Interviewer: How can a binder grip a surface that mixes exposed hydrophobic side chains with charged ones? That is the problem posed by this site on a DUF309 domain-containing protein from a Planctomycetota bacterium.

The target: MPRIEPEEQDFDPEEFSEADAERAFAEGVRLFNAGDYHAAHEALEQCWLATEGADSDLFKGLIQAAICMYHFRRANLAGARKLYSGHRKLLGPYLPERRGLDLDGFLAAMQRTMRPVLRARADEDVSFELEERPILRLIPRPGSGGSPQPRASGSL

The starting nanobody: QVQLVESGGGSAQPGGSLRLSCAVSGSLPSSVLLGWFRQAPGKQRELVARIVNTKPFINYADSVKGRFTISRDNGWNTVYLQSNSLKPEDSAVYYCNVRVLDLDEVDNKRYWGQGTQVTVSS

Here is the predicted structure of the unmutated complex.
């Protein structure tokens, strides 16, 4: 494939700090849980671009989960299946949790939501209700004050 | 295939400058992260600086901020590292790197140059 310059972008590069990466991660998780999968993947991509270390594949796996759900919502089932497979491979080494996220629960939730897509025949329409979307959940800390108050549909 | 060839290394006095170049040839994918890494003897290879060719993104290691500048020509055929205010701890082999930004693939494709030595007198 020939090298191309992005002809629609005439920009000076901006420095992207570690603090910027932490903010982008939190925003990506929030957007994913809100069901804004396009915006979620863009926020998580910023983290991925900034990372050469142990969390590089964590961010890519979460990005693929967002792209999977984006494809599902748009009825691109082939795209959804591909990214479903990819996100499981990328996130697997981080089980059961990483950066406070319950990844065991998340992979199970993705599987439940994606099950109709994985079983669908070529001519079958599939969808999911917003309340059935997978949620990236924080693992509760022992001894923390106060009860968790889940905000997502479907409650903890 | 992407091929990367570094040049511009050499010896410098503390406080001096060197400009490293990375010639990029072959079939470069449309979206990549281009960068510089370095490795001193007995240490792990570490990030120095990187830049994305399709969006406004640049990142520096804390140890080089304000002293090193990554840049490129308009065609992305050459990536540069302007290394100012050099210190003995900057002595290392410097490697050019390309990371393919392929979000829908599991495999991570990376290409490395052969390296160029930078030696700053102690």

Designer: It has to cover the greasy patches without leaving polar groups unpartnered. All structures and binding outcomes here are computed, not measured. Numbering is sequential along each chain, and edits are always to the nanobody.

Interviewer: In CDR3, V106 rests against target G86, K89 and L90. How's binding affected by V106T?

Designer: Hardly at all, by prediction. Threonine keeps those contacts and adds a hydrogen bond to K89. Its similar branched shape probably fills the same space. Valine stays.

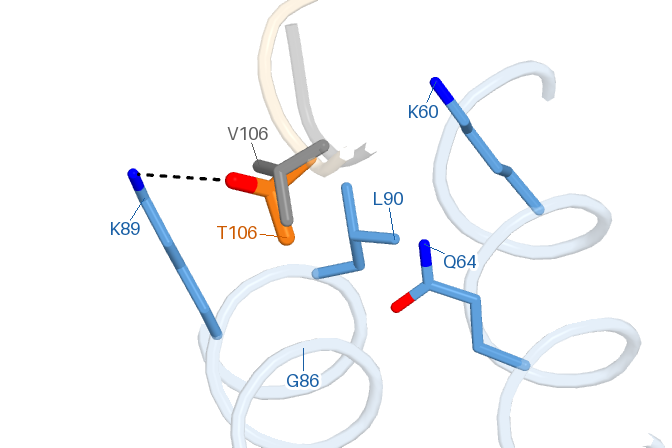
V106T beside target G86, K89 and L90, with the old side chain gray, the new one orange and target residues blue. Dashes in these pictures mark polar contacts in a single prediction; the discussion ignores those that don't recur across predictions.

Interviewer: Binder L28 has no steady contact, L33 grazes target L49, and binder R99 bonds to the target's W48 and T51 backbone and pairs with E52. Would L28D/L33V/R99K leave binding unaffected?

Designer: No, predicted binding drops, and no reliable pose emerges. Lysine may fail to reproduce arginine's spread of hydrogen bonds, though any of the three edits could be responsible.

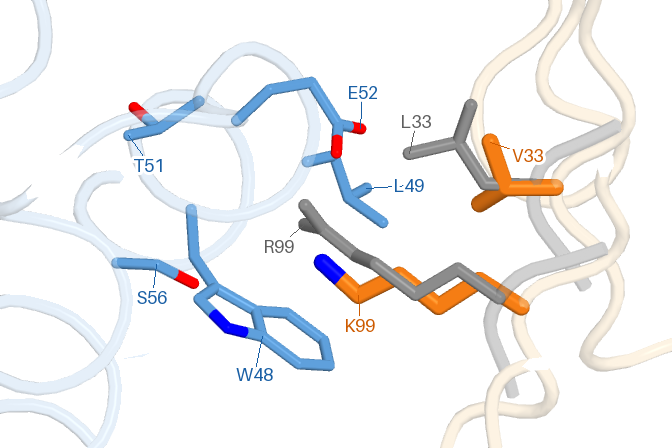
R99K and L33V near target W48, L49, T51 and E52.

Interviewer: Like L28, binder S30 lacks a steady partner, while F57 in CDR2 lies against target F16, L49 and A50. What's expected of L28S/S30G/F57N?

Designer: Binding is likely much weaker than at the start, with no trustworthy placement. Stripping an aromatic ring from a hydrophobic patch is a plausible cause, but it isn't isolated.

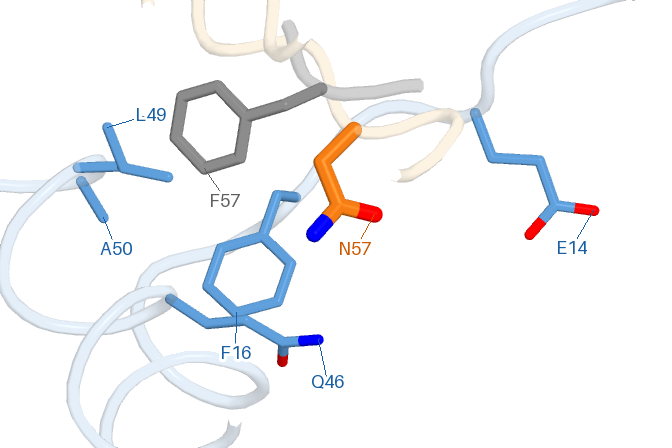
F57N near target F16, L49 and A50.

Interviewer: Back to the valine against target G86, K89 and L90. How does V106G affect binding?

Designer: Very negatively, in the prediction, and the complex is uncertain. Glycine removes the side chain and loosens the backbone. Since threonine is tolerated, this spot seems to need some bulk or stiffness.

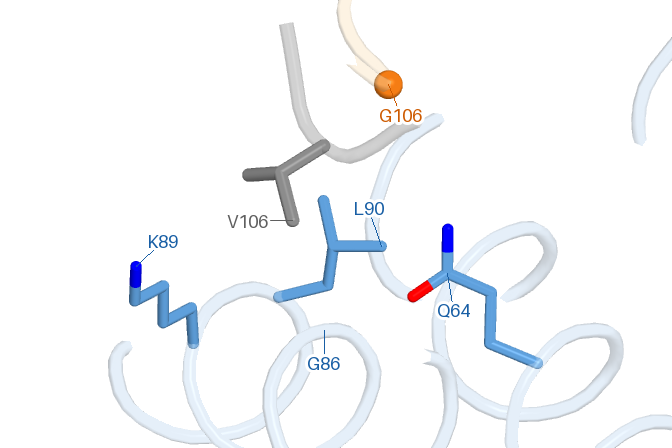
V106G laid onto the earlier design's pose, beside target G86, K89 and L90.

Interviewer: Binder S31 has no steady contact, V100 brushes target W48, and D104 touches target L83. Is it true that S31T/V100A/D104Y leaves binding unchanged?

Designer: No, predicted binding rises, making this the best design so far. T31 packs against target E45 and hydrogen-bonds to it, while A100 still only brushes W48. Y104 keeps target L83 and reaches H71 with packing and a hydrogen bond. A ring probably suits that leucine better than a carboxylate does. The pose also shifts, with binder L101 gaining target E45 and K60 and binder F37 leaving target E52, so no edit gets sole credit.

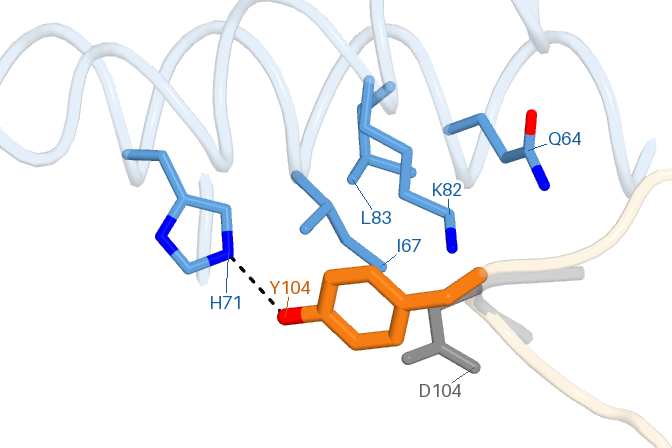
D104Y near target I67, H71 and L83.

Interviewer: Binder P56 and I58 touch target F11 and P13 respectively, and both bond to its E14 backbone. Binder N59 skims target E15 and F16. How should P56E/I58F/N59D compare with the best design so far?

Designer: Binding is likely far weaker, with no dependable pose. The two added negative charges may be repelled by this acidic target loop.

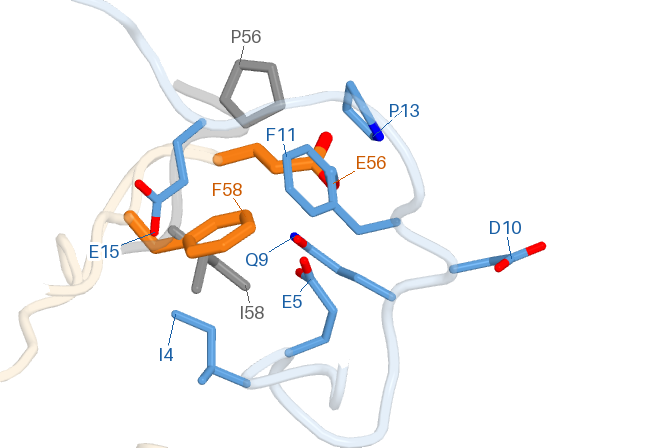
I58F and P56E near target F11, P13 and E15.

Interviewer: Binder L33 now covers target W48 and L49, P56 meets target F11 and E14, and R99 engages target W48, T51, E52 and S56. What does L33F/P56Y/R99N do to binding?

Designer: It is predicted to weaken it sharply, leaving the contacts uncertain. Asparagine is probably too short for arginine's network, and two new rings could crowd the interface.

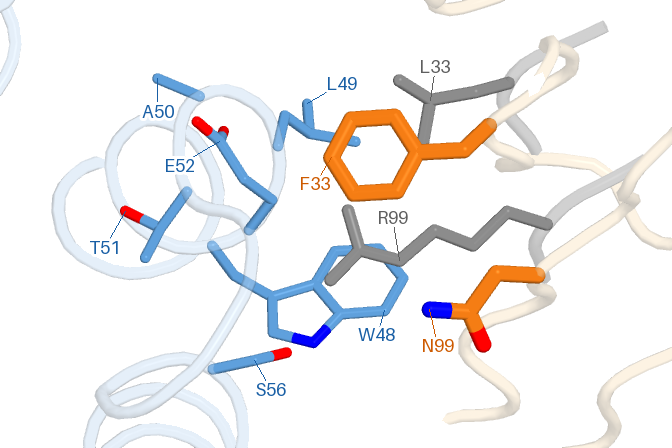
R99N and L33F near target W48, L49, E52 and S56.

Interviewer: Binder I58 sits on target P13 and bonds backbone to backbone with E14. Would I58T leave binding unaffected?

Designer: Yes, essentially, as modelled. Threonine keeps both contacts, which makes sense when the hydrogen bond needs no particular side chain. Isoleucine stays in the best design so far.

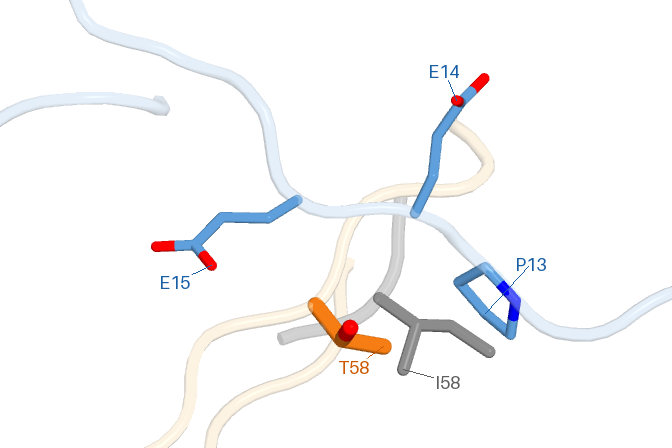
I58T beside target P13, E14 and E15.

Interviewer: Besides that isoleucine, take T31, bonded to target E45, and L103, which touches target I67 and bonds through its backbone to Q64. What's the expected outcome of T31N/I58K/L103V?

Designer: Likely impaired binding. N31 barely reaches E45, and binder R99 loses packing against target W48 and E52. Yet K58 gains a salt bridge to target D12, and V103 adds target W48 and I63. The gains apparently don't repay the losses.

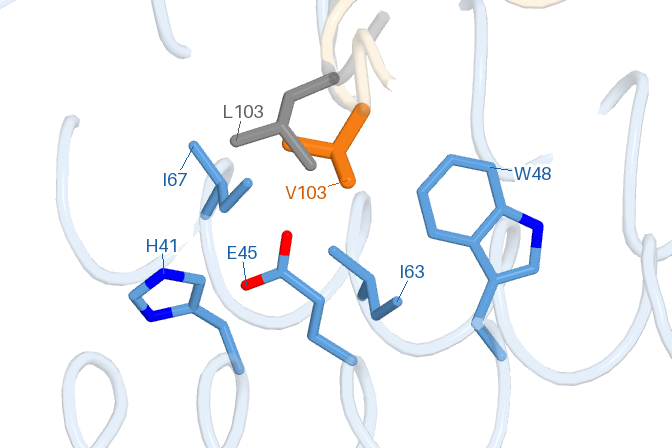
L103V near target W48, I63 and I67.

Interviewer: Binder D107 bonds through its backbone to target K60. How's binding affected by D107E?

Designer: Positively, by prediction, so the edit is carried forward. Glutamate keeps that bond, and the binder's V106 backbone gains one to K60. The longer side chain may let the loop settle differently, but its own contacts don't explain the gain.

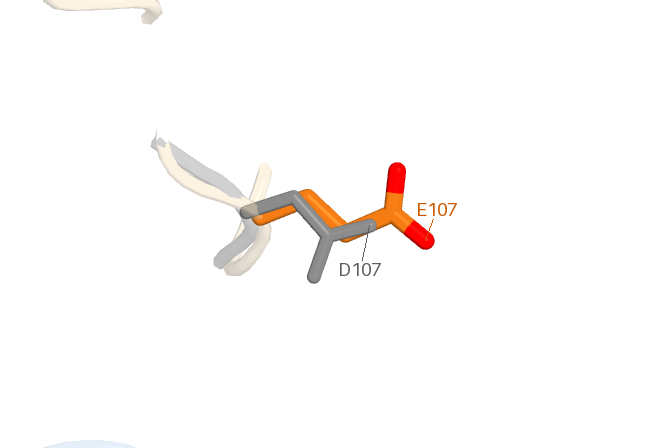
D107E, with no target residue close enough to be drawn.

Interviewer: Binder V32 has no steady contact, F57 now touches target F16 and Q46, and I58 still meets target P13 and E14. Is binding unchanged by V32Y/F57W/I58T?

Designer: No, it's expected to rise, and this becomes the best design so far. W57 keeps both partners and adds target L49, which binder T31 also reaches. Y32 finds no steady partner, T58 keeps isoleucine's contacts, and binder R99 loses its salt bridge. Since I58T alone is neutral, the larger ring is an attractive explanation, though Y32 could help indirectly.

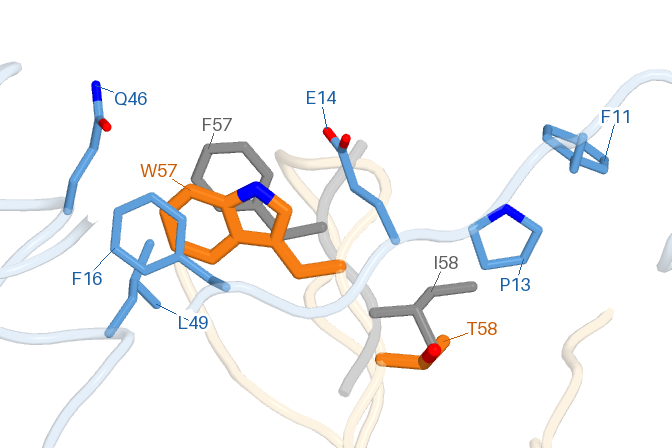
I58T and F57W near target P13, F16, Q46 and L49.

Interviewer: That tryptophan spans target F16, Q46 and L49. Binder L101 touches target E45, W48 and K60, and the binder's D102 backbone bonds to that lysine. What's expected of W57Y/L101Y/D102E?

Designer: Likely weaker binding than the best design so far. Y57 hydrogen-bonds to Q46 but loses L49, Y101 loses K60, and E102 keeps the backbone bond. Poorer packing at either tyrosine could account for it.

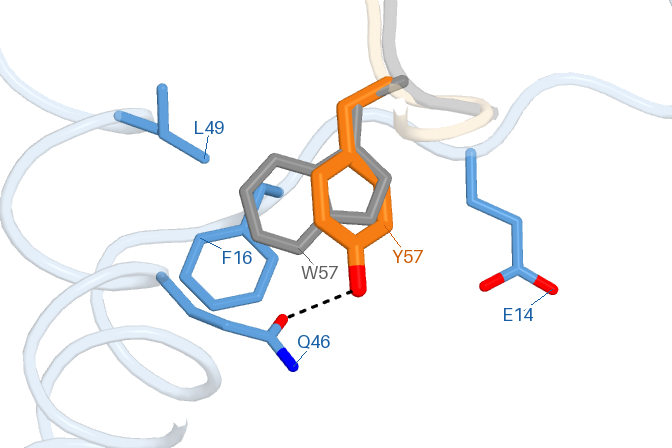
W57Y near target F16, Q46 and L49.

Interviewer: How does L101V alone affect binding, given the leucine's hold on target E45, W48 and K60?

Designer: Negatively, in the prediction. Valine keeps only W48, and binder T31 and L33 lose packing too. Leucine's extra reach seems to matter.

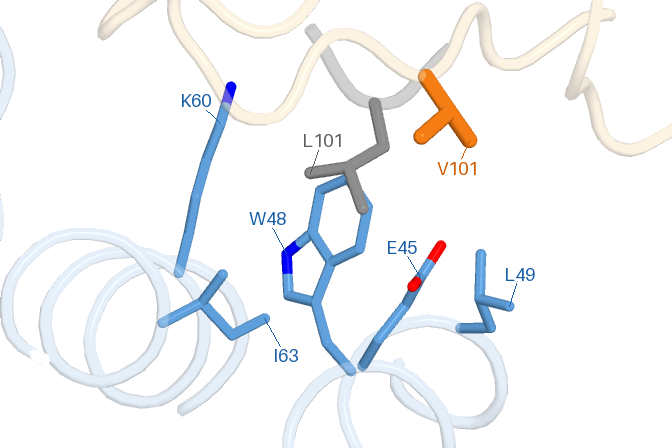
L101V near target E45, W48 and K60.

Interviewer: Binder R99 engages target W48, T51, E52 and S56, A100 grazes target W48, and V106 meets target K60, G86, K89 and L90. Would R99P/A100Y/V106A leave binding as it is?

Designer: No, predicted binding falls steeply, with no credible pose. Proline cannot make arginine's bonds, tyrosine may crowd the loop's base, and alanine offers less packing. Their effects can't be separated.

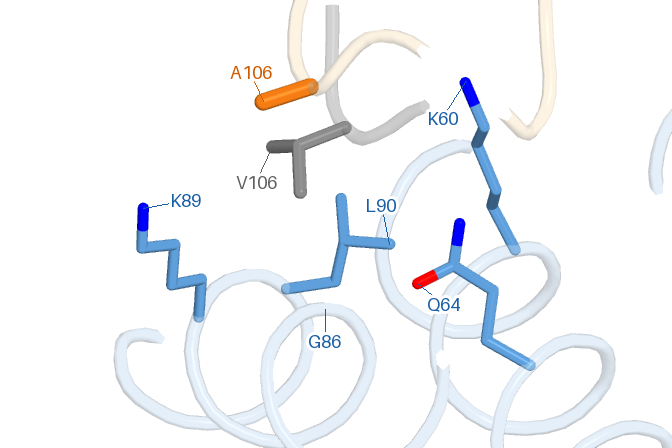
V106A laid onto the earlier design's pose, near target G86, K89 and L90.

Interviewer: Binder P56 bonds to the target's E14 backbone, W57 covers target F16, Q46 and L49, and binder R99 has that same network. What's the forecast for P56H/W57M/R99F?

Designer: Binding is likely to be severely impaired, and the placement is unresolved. Losing proline's rigidity, tryptophan's broad face or arginine's hydrogen bonds could each contribute.

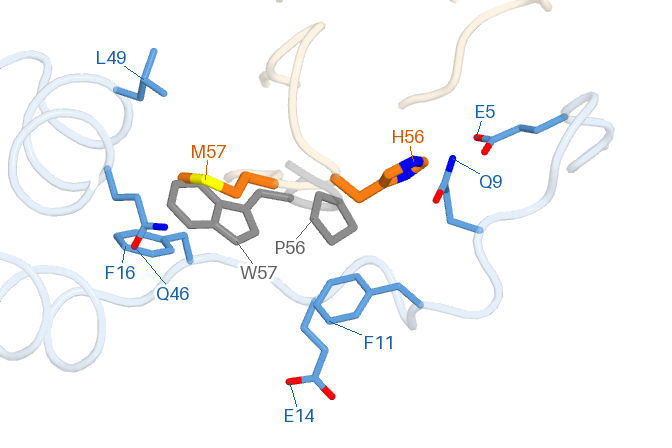
W57M and P56H near target E14, F16, Q46 and L49.

Interviewer: Which design is best overall?

Designer: The one carrying S31T/V32Y/F57W/I58T/V100A/D104Y/D107E, which is predicted to bind far better than the start, with a confidently modelled interface.

Its sequence: QVQLVESGGGSAQPGGSLRLSCAVSGSLPSTYLLGWFRQAPGKQRELVARIVNTKPWTNYADSVKGRFTISRDNGWNTVYLQSNSLKPEDSAVYYCNVRALDLYEVENKRYWGQGTQVTVSS

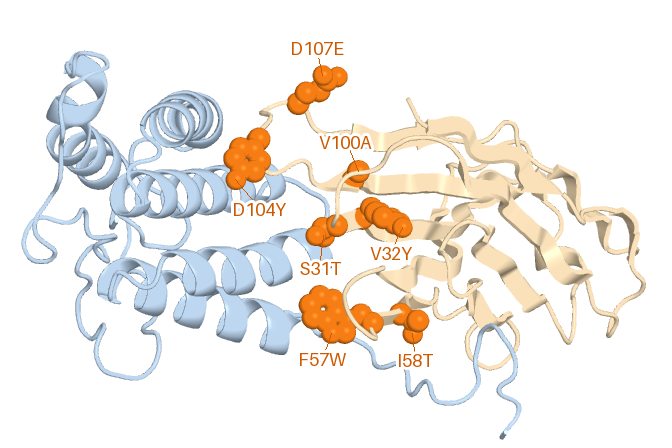
The final complex, with the target pale blue, the binder pale orange and side chains that differ from the start as orange spheres.

Interviewer: So what does this target want from a binder?

Designer: The predictions favor a CDR3 whose backbone bonds to target K60 and Q64, with leucine's reach at 101, a small branched side chain at 106 and glutamate at 107. Single edits support those three choices.

Grouped edits suggest threonine at 31 for target E45, tryptophan at 57 for target F16 and L49, arginine at 99 for the backbone around target T51, and tyrosine at 104 for target H71 and L83. Binder position 58 accepts isoleucine or threonine.

The predictions argue against glycine at 106 or shortening 101 and, less certainly, against replacing binder R99, shrinking the ring at 57 or putting acids beside the target's acidic loop.